# Nanobody variants against a transposase

The target is a transposase: MGYDLDSGAHSTYSLHYHLILTTKYRRGVLTEERTQFIHEVISGFTDNYGVELTNLDGEDDHVHILFRAKPTTDLVKFINTVKGATARRIRNEYADELKTELWGDSFWNDSYCLISTGQVSLDVLKQYVEDQRE

The starting nanobody, numbered sequentially rather than by an antibody scheme: QLQLVESGGGLVQAGGSLRLSCTASGSYIVMGWFRQGPGKEREFVAYIFGRYGSAYYADSVKGRFTISRDNAKNTLYLQMNSLKSEDTAVYYCAAIYIEGIESIQVWGKGTRVTVSS

Backbone model:
């Protein structure tokens, strides 16, 4: 029997990830309310990617997004959708409060940190996908 | 300069307990513990993050180890109970920081834990 303990008809593994997004310029714009709003936005589309959101927490300038995915999940596309949809929705919902701080600038930093957590051992270093300082 | 300083390692009998500490300089976004046993690859033990201190553990230590932190002291703890010979390892503190637009991973030098028969 090659199935995981969930007894489903799916793959043997769920892959577990911890995504960290940081606001552009470390702007302290993430309140608890806005973090909860981000949670709701992401929850609206995770099924389209074979993703289950398992936890979301944050600080004033970053958010932690924990989720399960299938081996077949297009992870890069999911992460890009998370960044795009949350940025668009939070700007719309809180436009009056954010308008002077966020004119045309990206809401999120271009880079993100992704940690794979779904196996018995965890690789410590995870991919950077954006700019490195010299 | 970002630094992580571990302490609390030592020799302990099987079934015993130890508490490891790691003091960080600067403001981290994730901290955790890893370990490396003799002749083995480094493996994840536990980490902690977020405003509310969400904690995650490797299956091999669930129920026996507890990660916690004291934000006022910028210090991470690992309470290790019901220790087994398999827990013998050098334990490393690790953290992820954000500096400008970069994520920076920092490691401590490690503290040795030896669990005897």
């Amino acid at each position: 029997m090659g199935y995981d303990l969930d007894s489903g008809a799916h793959s043997t593994y769920s892959l577990h990830y911890h995504l960290i997004l940081t606001t552009k310029y470390r702007r302290g714009v993430l309140t608890e309310e806005r973090t909860q709003f981000i949670h709701e936005v992401i929850s609206g589309f995770t099924d389209n990617y074979g993703v289950e959101l398992t936890n979301l927490d944050g600080e004033d300038d970053h958010v932690h997004i924990l989720f399960r995915a299938k081996p077949t999940t297009d992870l890069v596309k999911f992460i890009n959708t998370v960044k795009g949809a949350t940025a668009r929705r939070i700007r719309n919902e809180y436009a009056d409060e954010l308008k002077t701080e966020l004119w045309g600038d990206s809401f999120w930093n271009d880079s993100y940190c992704l940690i794979s957590t779904g196996q018995v051992s965890l690789d410590v270093l995870k991919q950077y996908v954006e700019d490195q300082r010299e | 300069q970002l630094q992580l300083v571990e302490s609390g390692g030592g020799l302990v009998q099987a079934g015993g307990s130890l508490r490891l500490s790691c003091t960080a300089s600067g403001s981290y976004i994730v901290m955790g513990w890893f370990r490396q046993g003799p002749g083995k690859e480094r493996e994840f033990v536990a980490y902690i993050f977020g405003r509310y201190g969400s904690a995650y553990y490797a299956d091999s230590v669930k129920g026996r180890f507890t990660i916690s932190r004291d934000n006022a002291k910028n210090t991470l703890y690992l309470q290790m109970n019901s220790l087994k010979s398999e827990d013998t390892a050098v334990y490393y503190c690790a953290a992820i920081y954000i500096e400008g637009i970069e994520s920076i991973q920092v490691w401590g030098k490690g503290t040795r834990v030896t669990v005897s028969s």

Every structure and binding outcome here is a computer prediction, not a measurement.

## Y47L, F49Y and Y52D

These changes fall in and around the binder's CDR2. Tyr47 hydrogen-bonds to target His18 and touches Thr117, Phe49 lies against target His18, His64 and Leu66, and Tyr52 hydrogen-bonds to target Glu32 and, through its backbone, Asp57.

The variant scores far below the start, which remains the parent sequence. It cannot be placed reliably on the target. Lost aromatic packing may contribute, as may an aspartate beside acidic target residues.

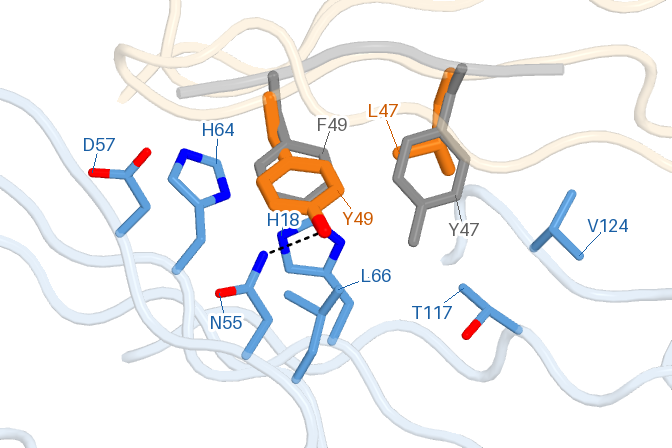
F49Y and Y47L, with old side chains gray, new ones orange, and target residues including His18, His64 and Leu66 blue. Each close-up shows one of several predicted models, with close polar atoms joined by dashes; some don't hold up in repeat predictions, and the text doesn't count them.

## F49M, G53T and I104V

Binder Phe49 gives up its ring against target His18, His64 and Leu66. Gly53 only grazes target Asp57, and binder Ile104 has no consistent partner.

This is a much poorer predicted binder, with no trustworthy binding geometry. The missing ring is a plausible cause, though the changes are not separated.

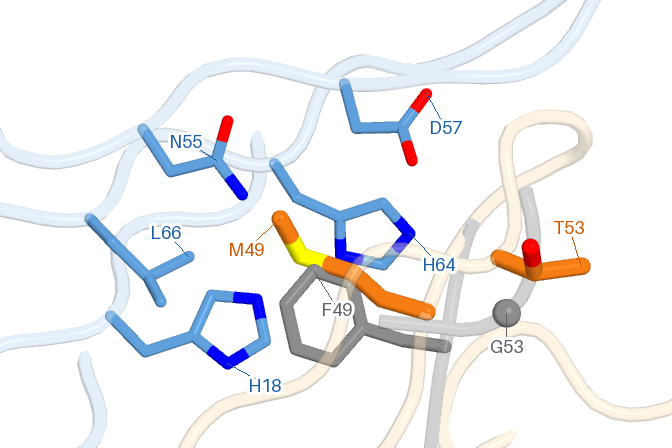
F49M and G53T near target His18, Asp57, His64 and Leu66.

## I29V, I101D and Q105D

Binder Ile29, in CDR1, touches target Ile20 and His62. In CDR3, the Ile101 backbone hydrogen-bonds to target Ser111, while Gln105 rests against target Val124 and Leu125.

The variant is expected to be a stronger binder and becomes the parent sequence. Val29 keeps the packing and adds a backbone hydrogen bond to target His64. Asp101 adds hydrogen bonding and packing with target Ser111, and Asp105 forms a salt bridge with target Lys126. Together these gains seem to outweigh placing Asp101 near the like-charged target Asp110.

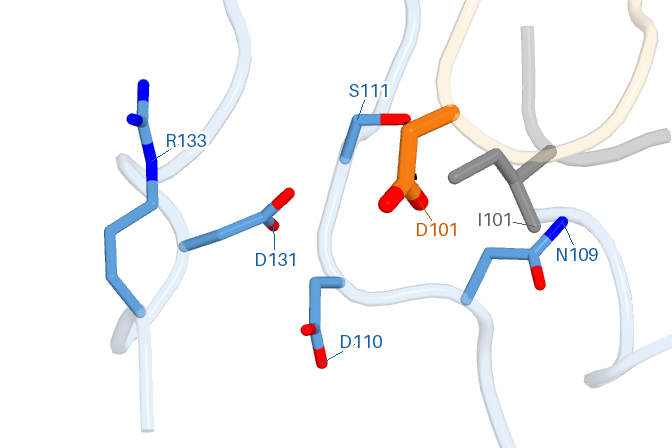
I101D beside target Asn109, Asp110 and Ser111.

## I96V, I98P and G100D

In the binder's CDR3, Ile96 contacts target Cys113 and Ile115, and Ile98 contacts target Thr22. The backbones of Ile98 and Gly100 hydrogen-bond to target Arg26 and Asn109, respectively.

The result scores far below the parent sequence. The nanobody shifts: Val96 trades target Ile115 for Val129, and both backbone bonds disappear. Binder Tyr56 gains a bond to the target Thr117 backbone, but Ser54 loses its bond to target Asn55. Proline and the loss of glycine both restrict a backbone, which may reshape the loop.

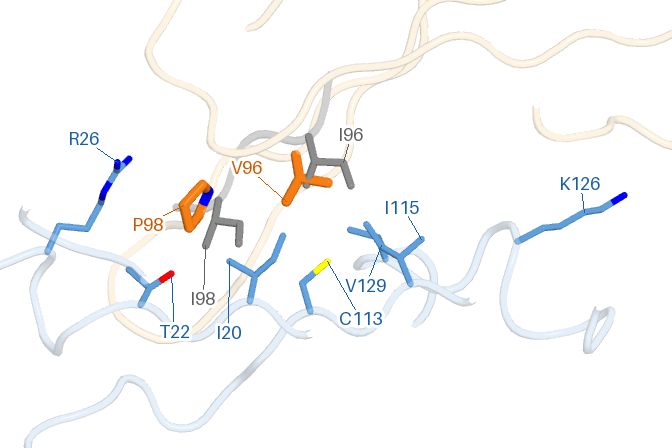
I96V and I98P with target Thr22, Arg26, Cys113 and Ile115.

## Y47F, R51Y and D105E

Binder Tyr47 hydrogen-bonds to target His18, and Asp105 pairs with target Lys126. Binder Arg51 reaches widely across the target, forming a salt bridge with Asp60, hydrogen bonds with Leu30, Asp57 and Gly58, and packing contacts that include Glu32 and Glu59.

A much weaker binder is expected. Phe47 keeps only target Thr117, Tyr51 only its backbone bond to target Asp57, and Glu105 touches target Val124 with no salt bridge. All three sites lose polar interactions, so each could contribute.

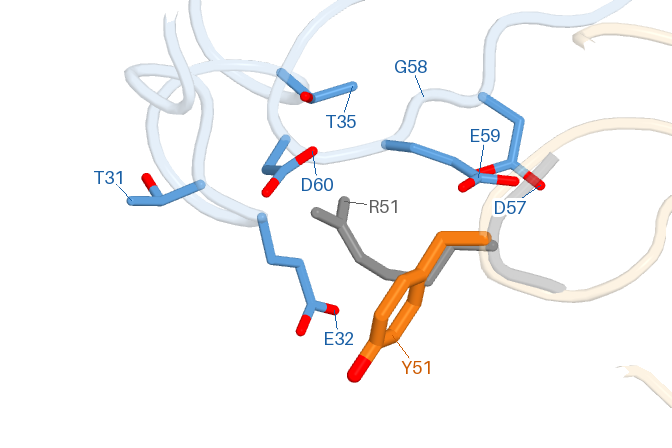
R51Y among target Glu32, Asp57, Glu59 and Asp60.

## G50N

Binder Gly50, in CDR2, lightly brushes target Asp57, Gly58, Glu59 and His64.

With asparagine here, the nanobody scores far below the parent sequence and has no dependable placement. There may be no room for a side chain, or the loop may need backbone angles that favor glycine.

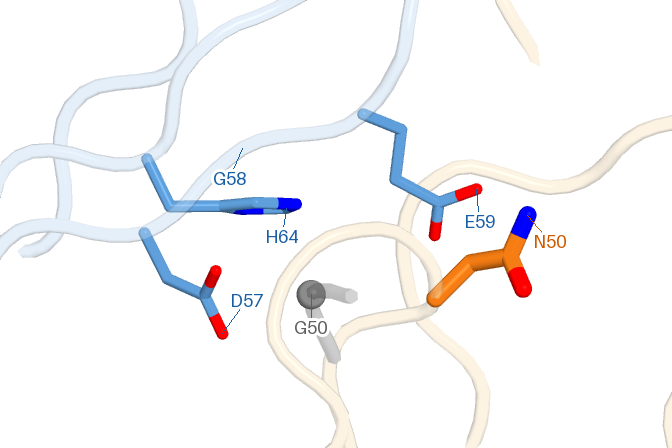
G50N overlaid on the parent sequence's pose, beside target Asp57, Gly58, Glu59 and His64.

## G50P

The same binder glycine, lying close to target Asp57 through Glu59, becomes proline.

This too is a far poorer predicted binder, and its position on the target is uncertain. Proline adds bulk and constrains the backbone, so it fits either explanation.

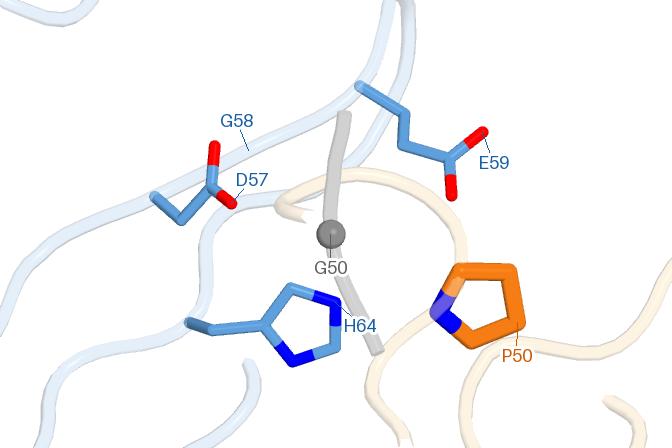
G50P overlaid on the parent sequence's pose, with target Asp57, Gly58, Glu59 and His64.

## G50N, G100S and D101L

The change at binder Gly50, near target Gly58, now comes with two in CDR3, where Gly100 hydrogen-bonds to target Asn109 and Asp101 to target Ser111.

The combination scores far below the parent sequence and yields no reliable contacts. G50N alone already produces a large drop, so this says little about the other two.

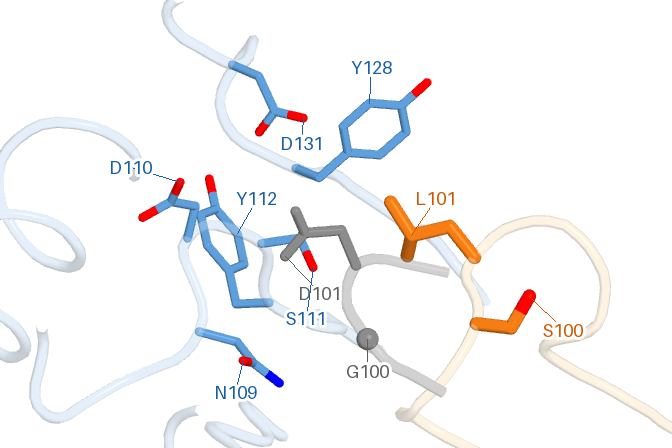
D101L and G100S overlaid on the parent sequence's pose, near target Asn109, Asp110 and Ser111.

## G50Y, G100N and D101P

Tyrosine replaces binder Gly50 beside target Gly58, while asparagine and proline replace the residues bonded to target Asn109 and Ser111.

The variant is expected to be a much weaker binder, and no convincing complex emerges. Losing Gly50 could be enough, although the CDR3 changes may add to the cost.

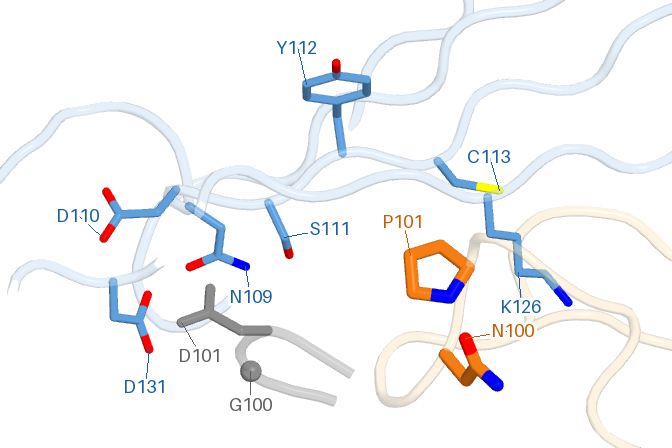
D101P and G100N overlaid on the parent sequence's pose, near target Asn109, Ser111 and Tyr112.

## R51Y

Binder Arg51, which pairs with target Asp60 and lies against Glu32 and Glu59, now changes alone.

Tyrosine makes a far poorer predicted binder. It retains the backbone bond to target Asp57 and contact with Glu59, but loses the salt bridge and the bonds to target Leu30 and Gly58. This acidic patch appears to suit a long, positive side chain better than a neutral ring.

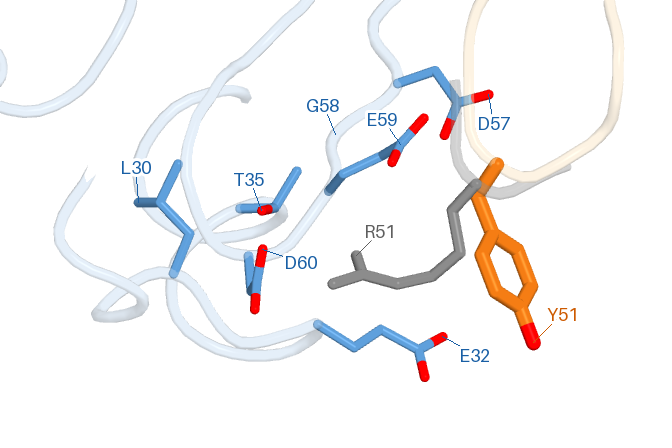
R51Y with target Leu30, Glu32, Glu59 and Asp60.

## F49N, I96H and I98M

Three hydrophobic binder residues change: Phe49 against target His18, His64 and Leu66, Ile96 against target Cys113 and Ile115, and Ile98 against target Thr22.

The variant scores far below the parent sequence, without a credible docked arrangement. Polar side chains at binder positions 49 and 96 probably replace that packing poorly.

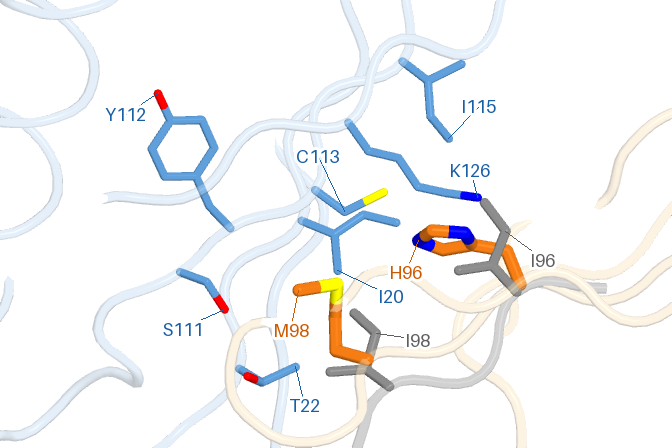
I96H and I98M overlaid on the parent sequence's pose, with target Thr22, Cys113 and Ile115.

## F49L

Binder Phe49, spanning target His18, His64 and Leu66, becomes a smaller hydrophobic residue.

A much weaker binder is predicted. Leu49 still reaches target His64 and Leu66 but loses His18. New packing of binder Val30 with target Ile20, and binder Tyr52 with target Glu32, does not compensate. Hydrophobicity alone seems insufficient, and the ring's reach and flat shape probably matter.

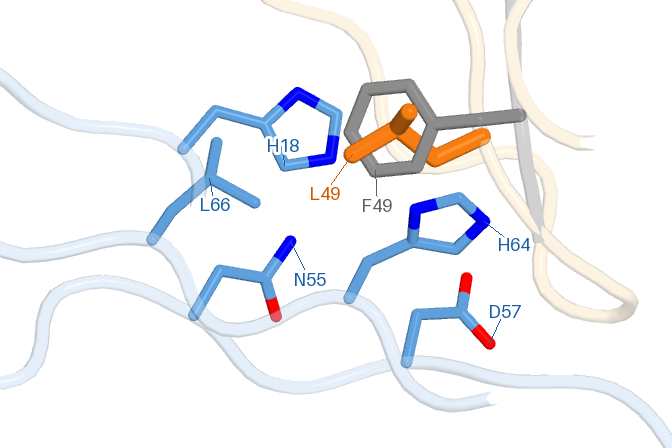
F49L against target His18, His64 and Leu66.

## S54Y

Binder Ser54, in CDR2, hydrogen-bonds to target Asn55.

The tyrosine variant scores far below the parent sequence. Its ring lies against target Asn55 and Asp57, but the hydrogen bond is gone, as is binder Asp101's packing with target Ser111. A small polar group seems to suit this spot better than added bulk.

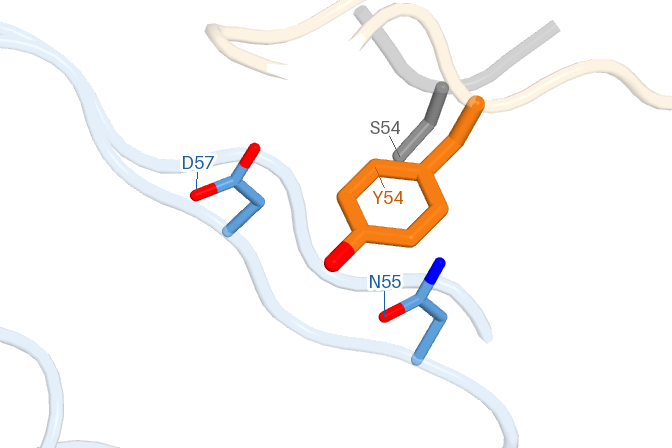
S54Y beside target Asn55 and Asp57.

## V29I and D101G

Binder Val29 touches target Ile20 and His62 and bonds through its backbone to His64. Binder Asp101 engages target Ser111 with both backbone and side chain.

The pair gives a far poorer predicted binder. Ile29 lacks the bond to target His64, and Gly101 keeps only its backbone bond. Binder Ile98 and Gly100 also lose their contacts with target Thr22 and Asn109, suggesting a looser CDR3.

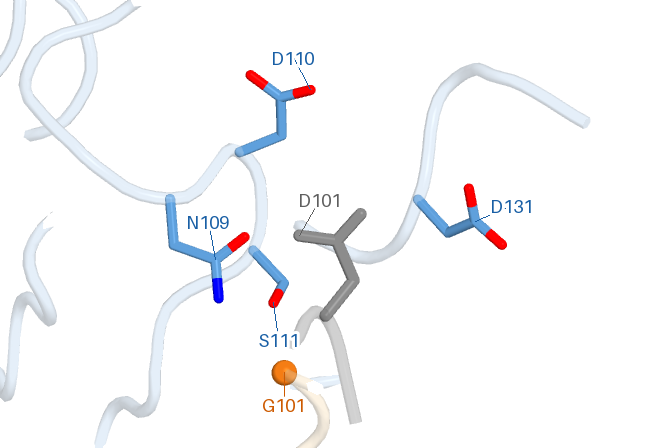
D101G near target Asn109, Asp110 and Ser111.

## V29L and S103W

Binder Val29 sits against target Ile20 and His62, while Ser103, in CDR3, scarcely reaches target Cys113 and Lys126.

This variant scores above the parent sequence, and both changes carry forward. Trp103 spreads across target Ile20, Thr22, Tyr112 and Cys113, hydrogen-bonding to Ser111 and the Tyr112 backbone. Binder Leu29 touches only target His62, and binder Ile98 exchanges its earlier contacts for packing against target Arg26. The large indole plausibly fills space that serine leaves empty, though this variant does not separate the two changes.

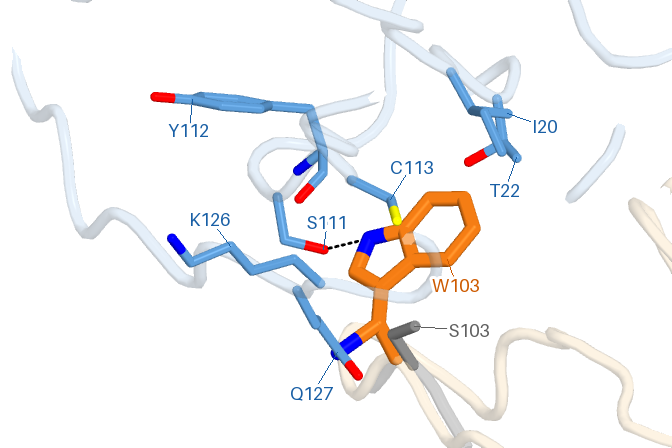
S103W with target Ile20, Thr22, Ser111, Tyr112 and Cys113.

## G53R

Binder Gly53, in CDR2, makes only glancing contact with target Asp57.

Arginine gives a better predicted binder and is kept. It hardly touches target Asp57 either, although binder Arg51 gains a hydrogen bond to target Thr35. Arg53's own contacts do not explain the gain; extra positive charge near an acidic surface may help.

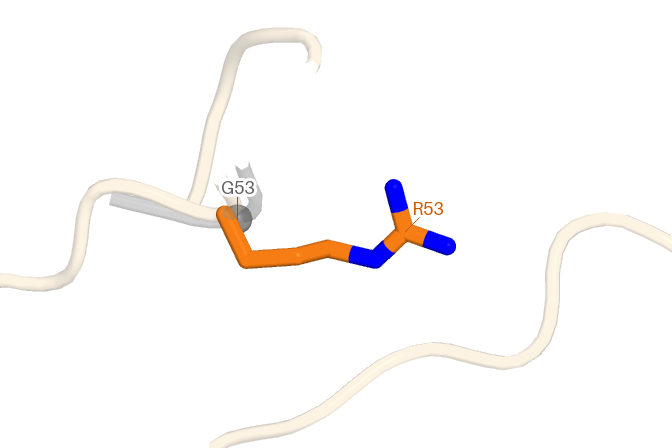
G53R, with no target residue close enough to be drawn.

## W103P

Binder Trp103 covers target Ile20, Thr22, Tyr112 and Cys113 and hydrogen-bonds to Ser111 and Tyr112.

With proline, the nanobody is expected to be a much weaker binder, so tryptophan stays. Pro103 touches only target Cys113, and binder Tyr56 and Gly100 lose their bonds to target Asn55 and Asn109. This supports an important role for the indole, though proline may also distort the loop.

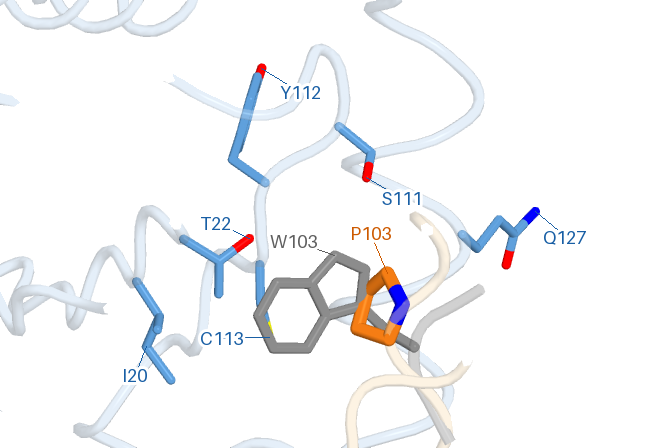
W103P with target Ile20, Thr22, Tyr112 and Cys113.

## The final sequence and what the target favors

The best design carries I29L, G53R, I101D, S103W and Q105D, and scores far above the start: QLQLVESGGGLVQAGGSLRLSCTASGSYLVMGWFRQGPGKEREFVAYIFGRYRSAYYADSVKGRFTISRDNAKNTLYLQMNSLKSEDTAVYYCAAIYIEGDEWIDVWGKGTRVTVSS

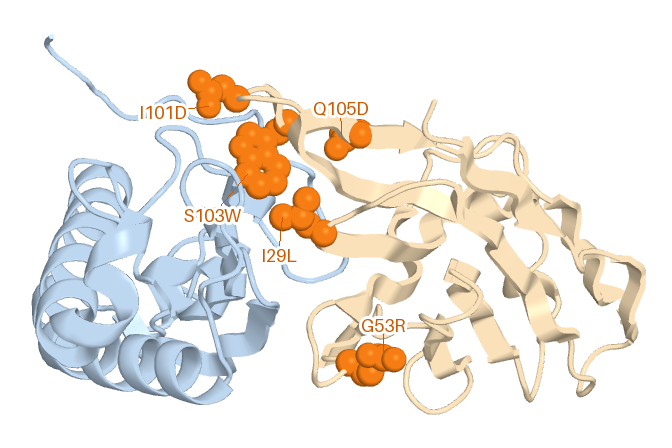
The final complex, with the target pale blue, the binder pale orange, and side chains that differ from the start as orange spheres.

The interface is confidently modelled and rests largely on CDR2 and CDR3. In CDR2, the predictions favor Phe49 against target His18, His64 and Leu66, glycine at binder position 50, and Arg51 in the acidic patch around target Asp60. They also favor the small, polar Ser54 beside target Asn55, and arginine over glycine at binder position 53. Binder Tyr47 and Tyr52 hydrogen-bond to target His18 and Glu32, though neither is tested alone.

In CDR3, the predictions favor the bulky Trp103 between target Ile20 and Tyr112. Combined changes suggest keeping the binder's hydrophobic Ile96 and Ile98, flexible Gly100, and aspartates at 101 and 105. They argue against replacing Gly50, removing the ring at 49, exchanging Arg51 or Ser54 for tyrosine, or putting proline into these binding loops.